# Design review of a minibinder against FlgN

## The starting design and how it sat

The target was the flagellar protein FlgN from a Deltaproteobacteria bacterium, and the binder was a 65-residue minibinder. All structures, and all judgements of whether a swap raised, lowered or preserved binding, were computed rather than measured.

Target sequence: MSQGDQLETLCALLGEETRTCGALSGVLRDEQAAAIGLDPDGIIGCLAERRLLHEQLAQLAGARRDLVRSIARAQGETAERVTELLPLLAPKAGERVRDGLRTLRRALLEARGLGRQNALFAAASLDGVGELLRALGGLMPGARYGADARVAACGGPTNRVDRRV

Starting design: MSPEDRWRLNFLRAFRALARTGDPEAEEVREAKAQVLADARAVPEDDSLPENIFLLSSGRWIRVA

In silico complex, binder last:
């Protein structure tokens, strides 16, 4: 494989990783809606999809690392990270790779932010149901809410508006 | 098991315990909620997934691996 072909493949891998991060962000937005709506089946479904995409990202990142090593070795150098490769590239090729890497970083940070945000939304949703149960407990001591508490939580004061995100 | 998977499973555990007991102060509910937050905080901003992509320093764009 020529260096030009290797550089094209590297940019393609960065693009594929970016698109996979975009798909992951989509799943995480669905998960957010499920967490706000107290929908445990929705959370379970998103978990499986998230794990698949995470595995795909790991495979793509591995392929990218191997390609970076190969490109550097062909020039008598060593590199394992794209940033270590950049000084070894011609200016125009380096600019293309850097732009692809910047785009990927932005997509990755968005997905991570959504993941952390979802844990906070899940905790807040549990707090909201807890407040409702304490209020109802004062009126009807000993009352229990079944597996469909999601239905009751969906009718919460502002939750429907927020969940339309 | 990753911290991301762990907080999600603990959310499900807490939700089921809350629905079953009707008691937000139940030990299982409180413990699972605390674990959700602890596991979310254990996810590093820059290295929770394949290390070359996720060894970005603390939200800075310049240090992508």
């Amino acid at each position: 494989m020529s260096q030009g072909d290797q550089l094209e493949t590297l940019c393609a891998l960065l693009g594929e990783e970016t698109r996979t991060c975009g798909a992951l962000s989509g799943v995480l937005r669905d998960e957010q809606a499920a967490a706000i709506g107290l929908d445990p089946d929705g959370i379970i479904g998103c978990l499986a999809e998230r794990r698949l995409l995470h595995e795909q990202l790991a495979q793509l990142a591995g392929a990218r690392r191997d390609l970076v090593r190969s490109i550097a070795r062909a020039q008598g150098e060593t590199a394992e990270r794209v940033t270590e490769l950049l000084p070894l590239l011609a200016p125009k090729a380096g600019e293309r790779v850097r732009d692809g890497l910047r785009t990927l970083r932005r997509a990755l940070l968005e997905a991570r932010g959504l993941g952390r945000q979802n844990a906070l939304f899940a905790a807040a949703s549990l707090d909201g149901v807890g407040e409702l149960l304490r209020a109802l407990g004062g009126l009807m001591p000993g009352a229990r809410y079944g597996a469909d508490a999601r239905v009751a939580a969906c009718g919460g004061p502002t939750n429907r508006v927020d969940r339309r995100v | 098991m990753s911290p991301e998977d762990r907080w999600r499973l603990n959310f499900l555990r807490a939700f089921r315990a809350l629905a079953r007991t009707g008691d937000p102060e139940a030990e299982e509910v409180r413990e699972a909620k605390a674990q959700v937050l602890a596991d979310a905080r254990a996810v590093p901003e820059d290295d929770s997934l394949p290390e070359n992509i996720f060894l970005l320093s603390s939200g800075r764009w310049i240090r992508v691996a």

The binder's first helix laid F11, L12, A14, F15 and L18 across a hydrophobic surface that included target L38, P40, I43 and L126. Nearby, binder W7 rested against target E31, N118 and A119, while salt bridges joined binder R8 to target E31 and binder D5 to target R50 and R51. The second helix ran alongside target R116, A123 and L126. Further on, binder F54 met target L108, and the terminal A65 lay against target R81.

## The helices and the strand region

Trial 1 swapped E to I at position 4 and K to Y at position 33. Binder E4 had grazed target R50, while K33 had rested on target L126 and paired with D127. Predicted binding was diminished, and the starting design stayed. The variant could not be placed reliably, so the cause remained unclear.

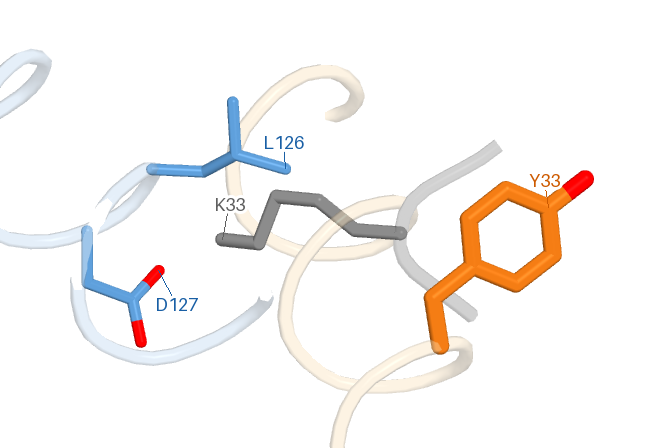
K to Y at position 33, overlaid on the earlier pose near target L126 and D127, with the old side chain gray, the new one orange and target residues blue. Throughout, dashed lines are the polar contacts of just the one model drawn; the text goes by what most predictions agree on, which may be fewer bonds.

Trial 2 combined D to P at position 46, E to D at position 51 and F to N at position 54. Binder D46 had brushed target R112, E51 had no lasting partner, and F54 had leaned on target L108. I'd call the set a loser for predicted binding. No dependable pose emerged; losing a hydrophobic ring or putting proline in a helix could each have contributed.

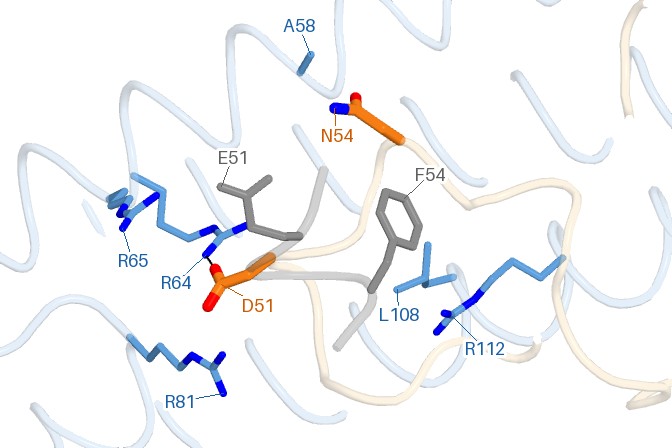
E to D at position 51 and F to N at position 54, with target residues including L108 and R112.

Trial 3 swapped R to K at position 8 and A to R at position 65. Binder R8 had bridged to target E31 close to R50, and binder A65 had touched target R81. Following these swaps, the complex showed impaired binding in the prediction. Its geometry was uncertain, but lysine's shorter reach and a positive charge beside target R81 were both plausible costs.

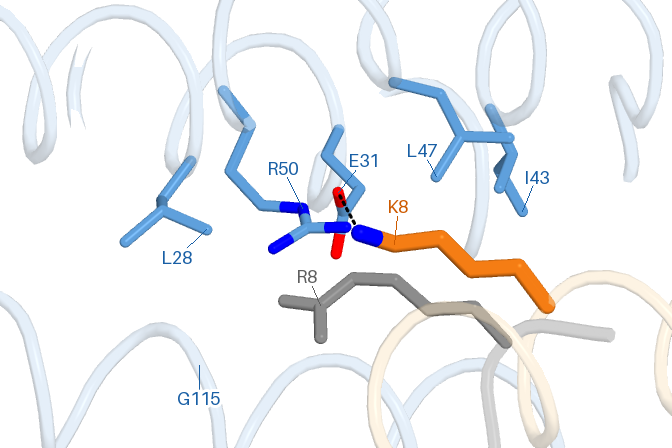
R to K at position 8, with target residues including E31, L47 and R50.

Trial 4 changed only R to D at position 8, the partner of target E31. What this produced was far weaker predicted binding, and the starting design again stood. There was no trustworthy pose, but an acid facing target E31 probably turned attraction into repulsion.

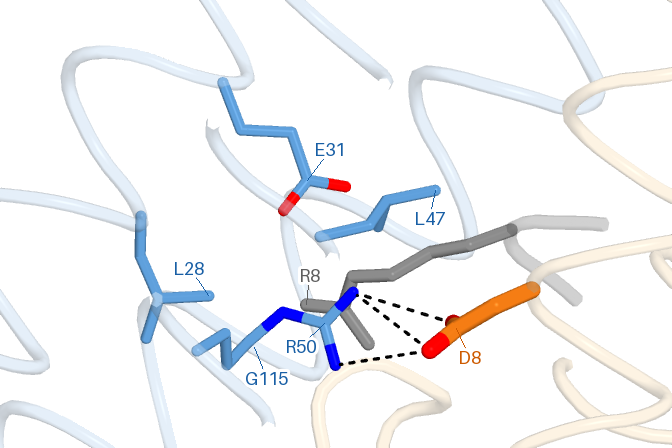
R to D at position 8, with target residues including L28, E31 and R50.

## The C-terminal end and the first helix

Trial 5 swapped F to Q at position 11 and A to D at position 65. Binder F11 had sat among target L38, I43, A122 and L126, and binder A65 beside target R81. Predicted binding was enhanced, making this the best design so far. The pose shifted, with D65 forming a salt bridge to target R81 and backbone hydrogen bonds to target V82 and T83. Q11 kept only target L126, while binder F15 left target P40 and gained A35 and I43. The terminal gains may have outweighed the thinner packing, though neither swap was tried alone.

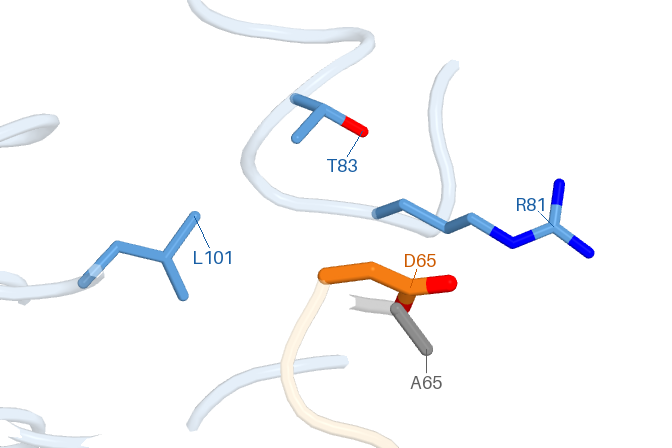
A to D at position 65, with target R81, T83 and L101.

Trial 6 swapped I to V at position 62, where the second strand had pressed on target L57 and A61. I'd call it a heavy loser for predicted binding. The variant had no reliable placement, but the result suggested that this patch needed isoleucine's extra carbon.

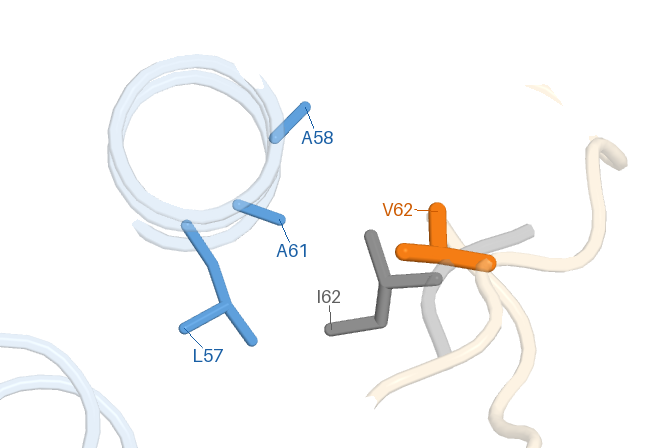
I to V at position 62, with target L57, A58 and A61.

Trial 7 swapped F to L at position 15, whose ring had covered target A35, L38, I43, L126 and V129. Following the swap, modelled binding was severely impaired and the pose was unresolved. With glutamine at position 11, removing the neighbouring ring probably left too little hydrophobic bulk on this face.

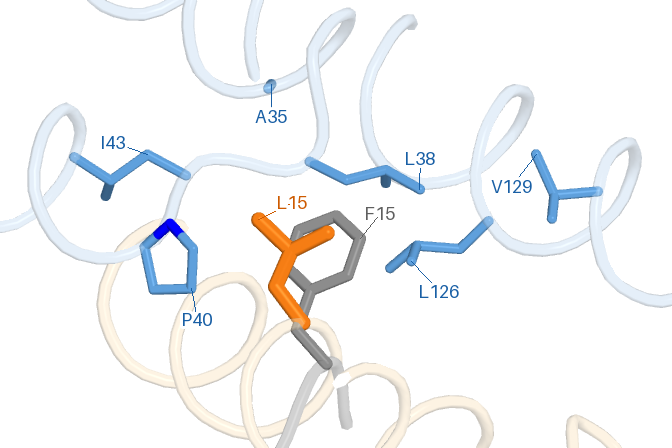
F to L at position 15, with target residues including A35, L38, I43 and L126.

Trial 8 swapped D to S at position 5 and T to K at position 21. Binder D5 had paired with target R50 and R51, while T21 had no consistent contact. The pair produced weaker predicted binding and was dropped. S5 only skimmed target R50, K21 found no partner, and binder E51 lost a salt bridge to target R105. Removing the acid beside the arginines seemed the likelier cause.

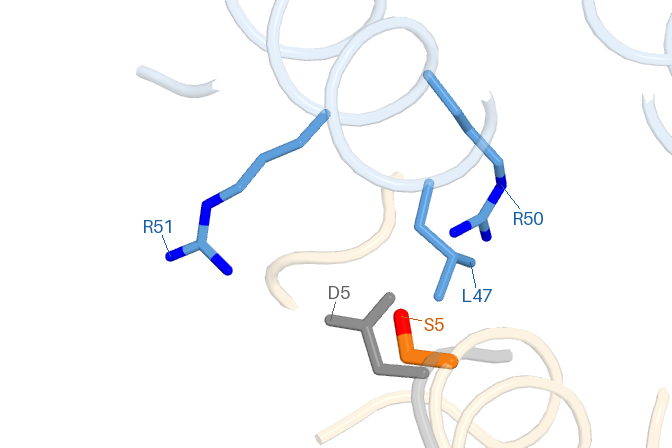
D to S at position 5, with target L47, R50 and R51.

## The second helix, the loops and the hydrophobic face

Trial 9 swapped P to A at position 44, which had made no sustained contact with the target. Predicted binding was enhanced, and the swap was carried forward. A44 settled against target L120, and hydrogen bonds involving backbone linked binder E51 to target R112 and binder V64 to target R105. Binder E25 and E51 lost their salt bridges to target R134 and R105. Alanine may have let the second helix seat more comfortably than proline did.

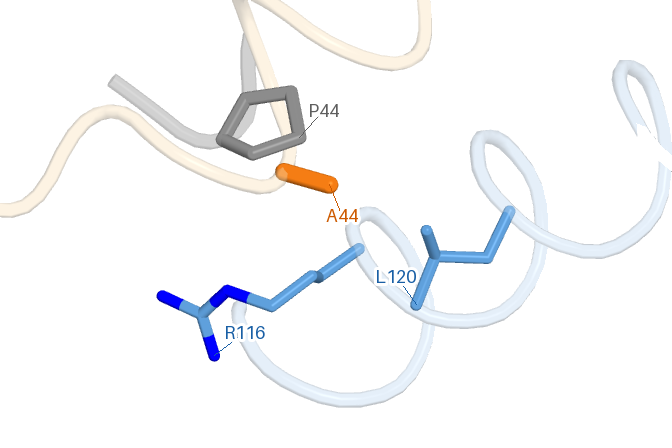
P to A at position 44, with target R116 and L120.

Trial 10 combined R to D at position 8, L to D at position 49 and D to K at position 65. Binder R8 had engaged target E31, L47 and R50, L49 had grazed target R112, and D65 had held target R81, V82 and T83. I'd call the combination a heavy loser for predicted binding. No credible pose resulted, but both charge reversals probably set like charges together, and the one at position 8 had already been costly alone.

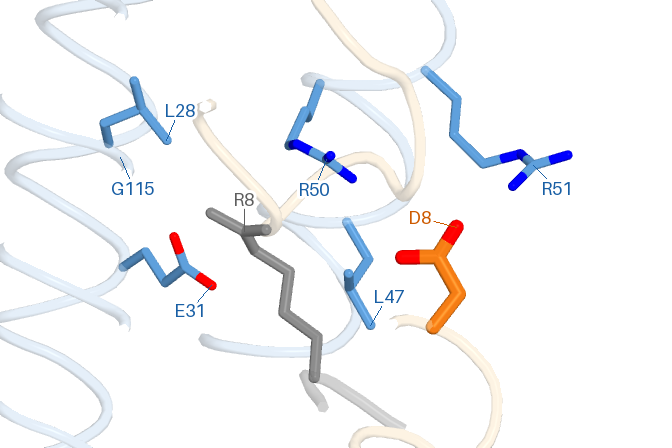
R to D at position 8, overlaid on the earlier pose near target E31, R50 and R51.

Trial 11 swapped Q to F at position 11 and F to L at position 15. Binder Q11 had only brushed target A35, I43 and A122, while binder F15 had covered target A35, L38, I43 and L126. Following these swaps, the complex showed improved predicted binding, and the variant became the best design so far. F11 spanned target A35, L38, I43, A122 and L126, and L15 met target L38 and P40. Set against trial 7, this suggested that leucine suited position 15 once a ring at position 11 filled the central patch.

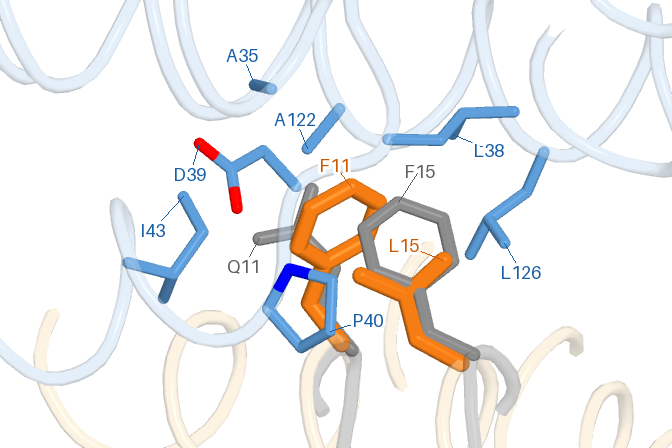
Q to F at position 11 and F to L at position 15, with target residues including L38, P40, I43 and L126.

Trial 12 swapped A to T at position 40 and S to V at position 57. Binder A40 had rested on target A119, and S57 had hydrogen-bonded to target H54. What they produced was weaker computed binding, so neither was kept. T40 added target L120, while V57 exchanged the hydrogen bonds for contact with target A58. The pose moved, and binder L49 and P50 lost backbone hydrogen bonds to target R112, although binder D46 gained one. The extra packing apparently did not repay the polar losses.

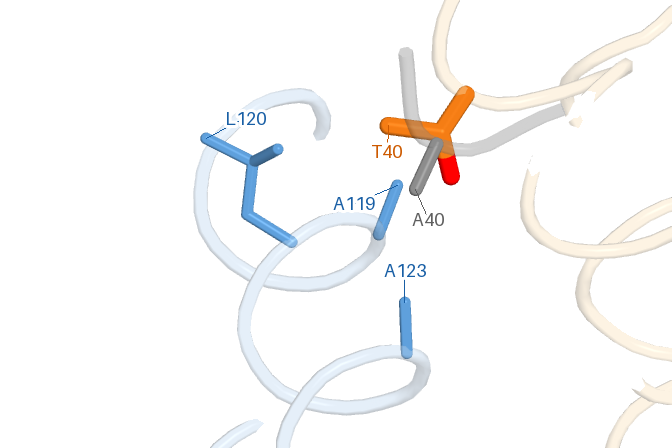
A to T at position 40, with target A119, L120 and A123.

Trial 13 combined L to A at position 37, D to L at position 46 and V to I at position 64. Binder L37 had grazed target A123, D46 had made a backbone hydrogen bond to target R116, and V64 had sat against target L104, R105 and L108. Predicted binding was enhanced, and all three were carried forward. A37 and L46 made only glancing contacts, I64 kept valine's partners, and binder D47 gained packing against target R116. Isoleucine may have filled its site better, but the contacts did not single out a cause.

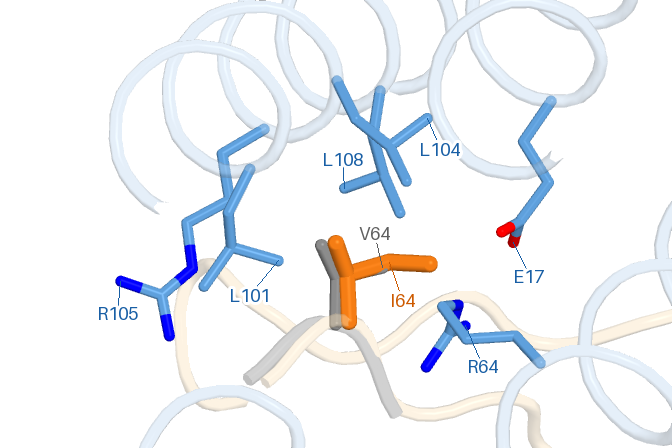
V to I at position 64, with target residues including L104, R105 and L108.

Trial 14 swapped F to Y at position 11, G to R at position 22 and L to F at position 56. Binder F11 had filled the central patch, G22 had no regular partner, and L56 had touched target H54 and A58. I'd call this set a loser for predicted binding. F56 added target L57 and R22 hardly reached the target, while Y11 lost target L38 and binder L15 lost target L38 and P40. Tyrosine's hydroxyl may have disturbed the nonpolar fit.

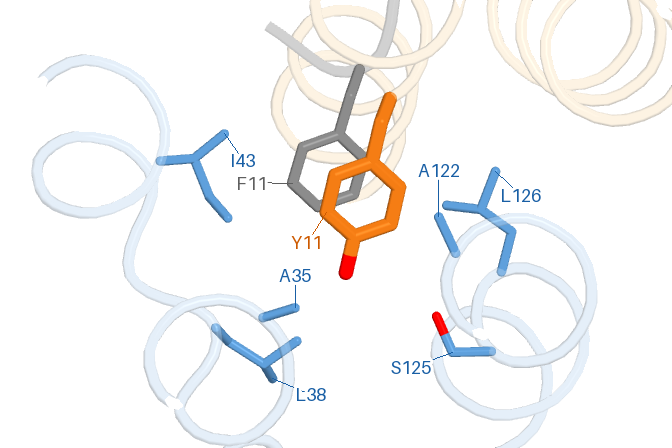
F to Y at position 11, with target residues including L38, I43, A122 and L126.

Trial 15 swapped F to M at position 11 and P to V at position 50. Binder F11 had occupied that same patch, and the backbone of P50 had hydrogen-bonded to target R112. Following the swaps, predicted binding was greatly impaired. Without a reliable pose, the loss of the ring could not be separated from a possible loosening of the loop.

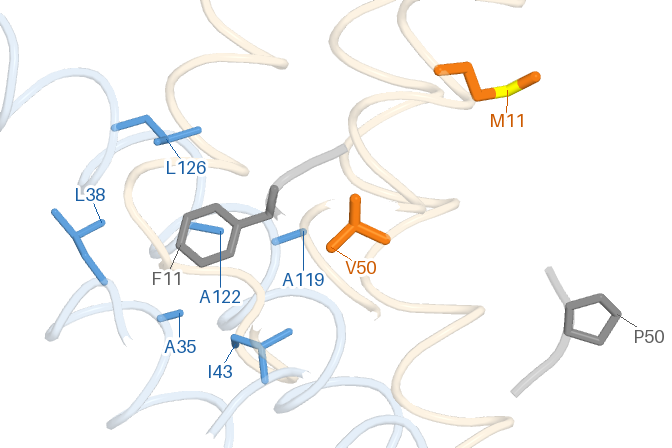
F to M at position 11 and P to V at position 50, overlaid on the earlier pose, with target residues including L38, I43 and L126.

## Along the target helix from R112 to L126

Trial 16 swapped K to I at position 33, which had leaned on target L126. What it produced was essentially unaltered predicted binding, and lysine stayed. I33 touched the same leucine, suggesting that an aliphatic contact sufficed without the charge.

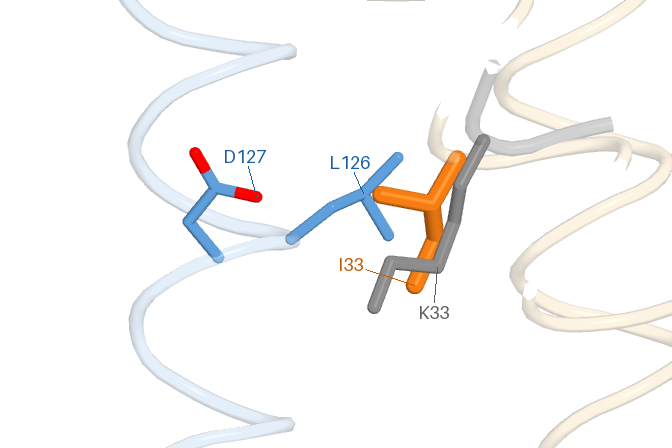
K to I at position 33, with target L126 and D127.

Trial 17 examined D to G at position 47, where aspartate had lain against target R116 in a salt bridge. Predicted binding was largely unaffected, and the swap was not adopted. G47 only skimmed target R112 and R116, so the bridge probably contributed little overall.

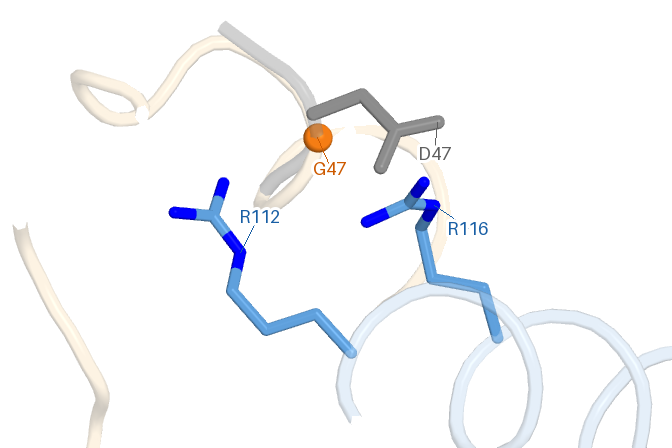
D to G at position 47, with target R112 and R116.

Trial 18 swapped W to H at position 7 and K to W at position 33. Binder W7 had covered target E31, N118, A119 and A122, and K33 had touched target L126. I'd call the pair a heavy loser for predicted binding. The pose was uncertain; histidine may have covered too little surface, or tryptophan may have crowded position 33.

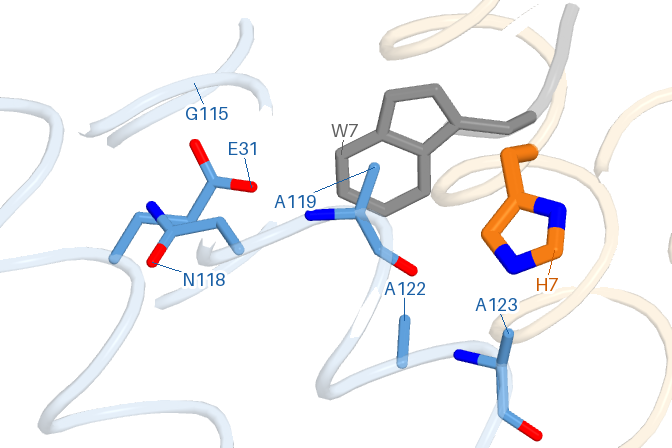
W to H at position 7, with target residues including E31, N118, A119 and A122.

Trial 19 swapped A to Q at position 44 and D to Q at position 65. Binder A44 had by then only brushed target R116, while D65 had held target R81, V82 and T83. Following these swaps, modelled binding was about the same, and neither was kept. Q44 lay against target R116 and L120 and hydrogen-bonded to the R116 backbone. Q65 lost the salt bridge but retained the backbone pairing with target V82 and T83. The gain and loss may have cancelled, or both may have been small.

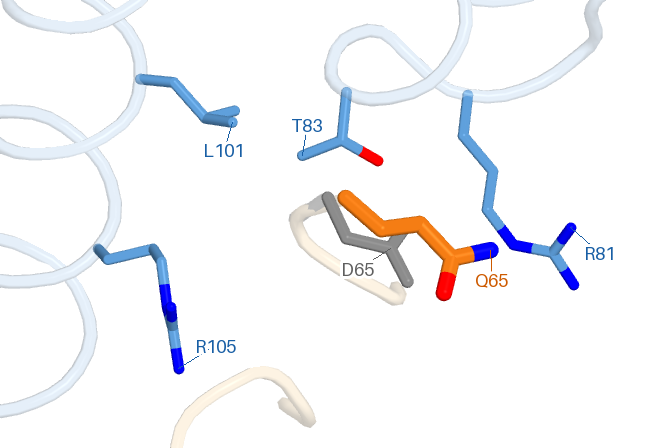
D to Q at position 65, with target R81, T83, L101 and R105.

## The whole interface

The best design overall came from trial 13 and ranked far above the start in predicted binding. It differed from the start by carrying L15, A37, A44, L46, I64 and D65.

Final design: MSPEDRWRLNFLRALRALARTGDPEAEEVREAKAQVAADARAVAELDSLPENIFLLSSGRWIRID

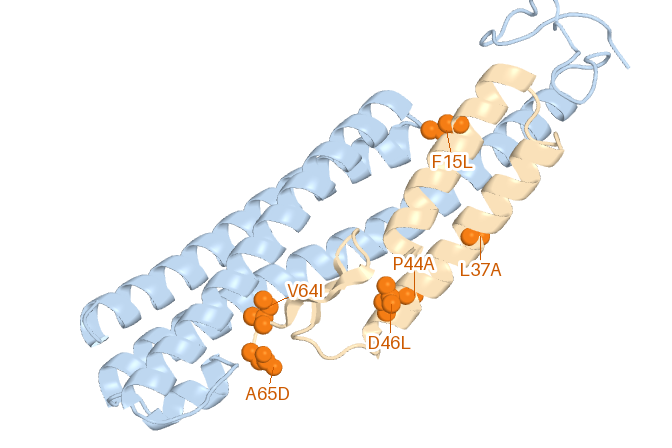
The final complex, with the target pale blue, the binder pale orange and the side chains that differ from the start as orange spheres.

On the binder's first helix, the predictions favored a phenylalanine over the patch around target L38, I43 and L126, best supplied by F11 with L15 beside it. They also favored R8 opposite target E31 and, on evidence from combined swaps, the large ring of W7 and an acid at position 5 near target R50.

At the other end, they favored isoleucine at position 62 against target L57 and A61, and alanine over proline at position 44. The best design also had a branched hydrophobic residue at position 64, hydrogen bonds to target H54 and R112, and D65 pairing its backbone with target V82 and T83. The charges at binder positions 33 and 47 appeared dispensable.

The clearest predicted liabilities were an acid at position 8, valine at position 62, and leucine at position 15 without a ring at position 11. Bases at position 65, aromatics at position 33, and tyrosine or methionine at position 11 appeared only in lower-ranked combinations, so they warranted caution without being individually to blame.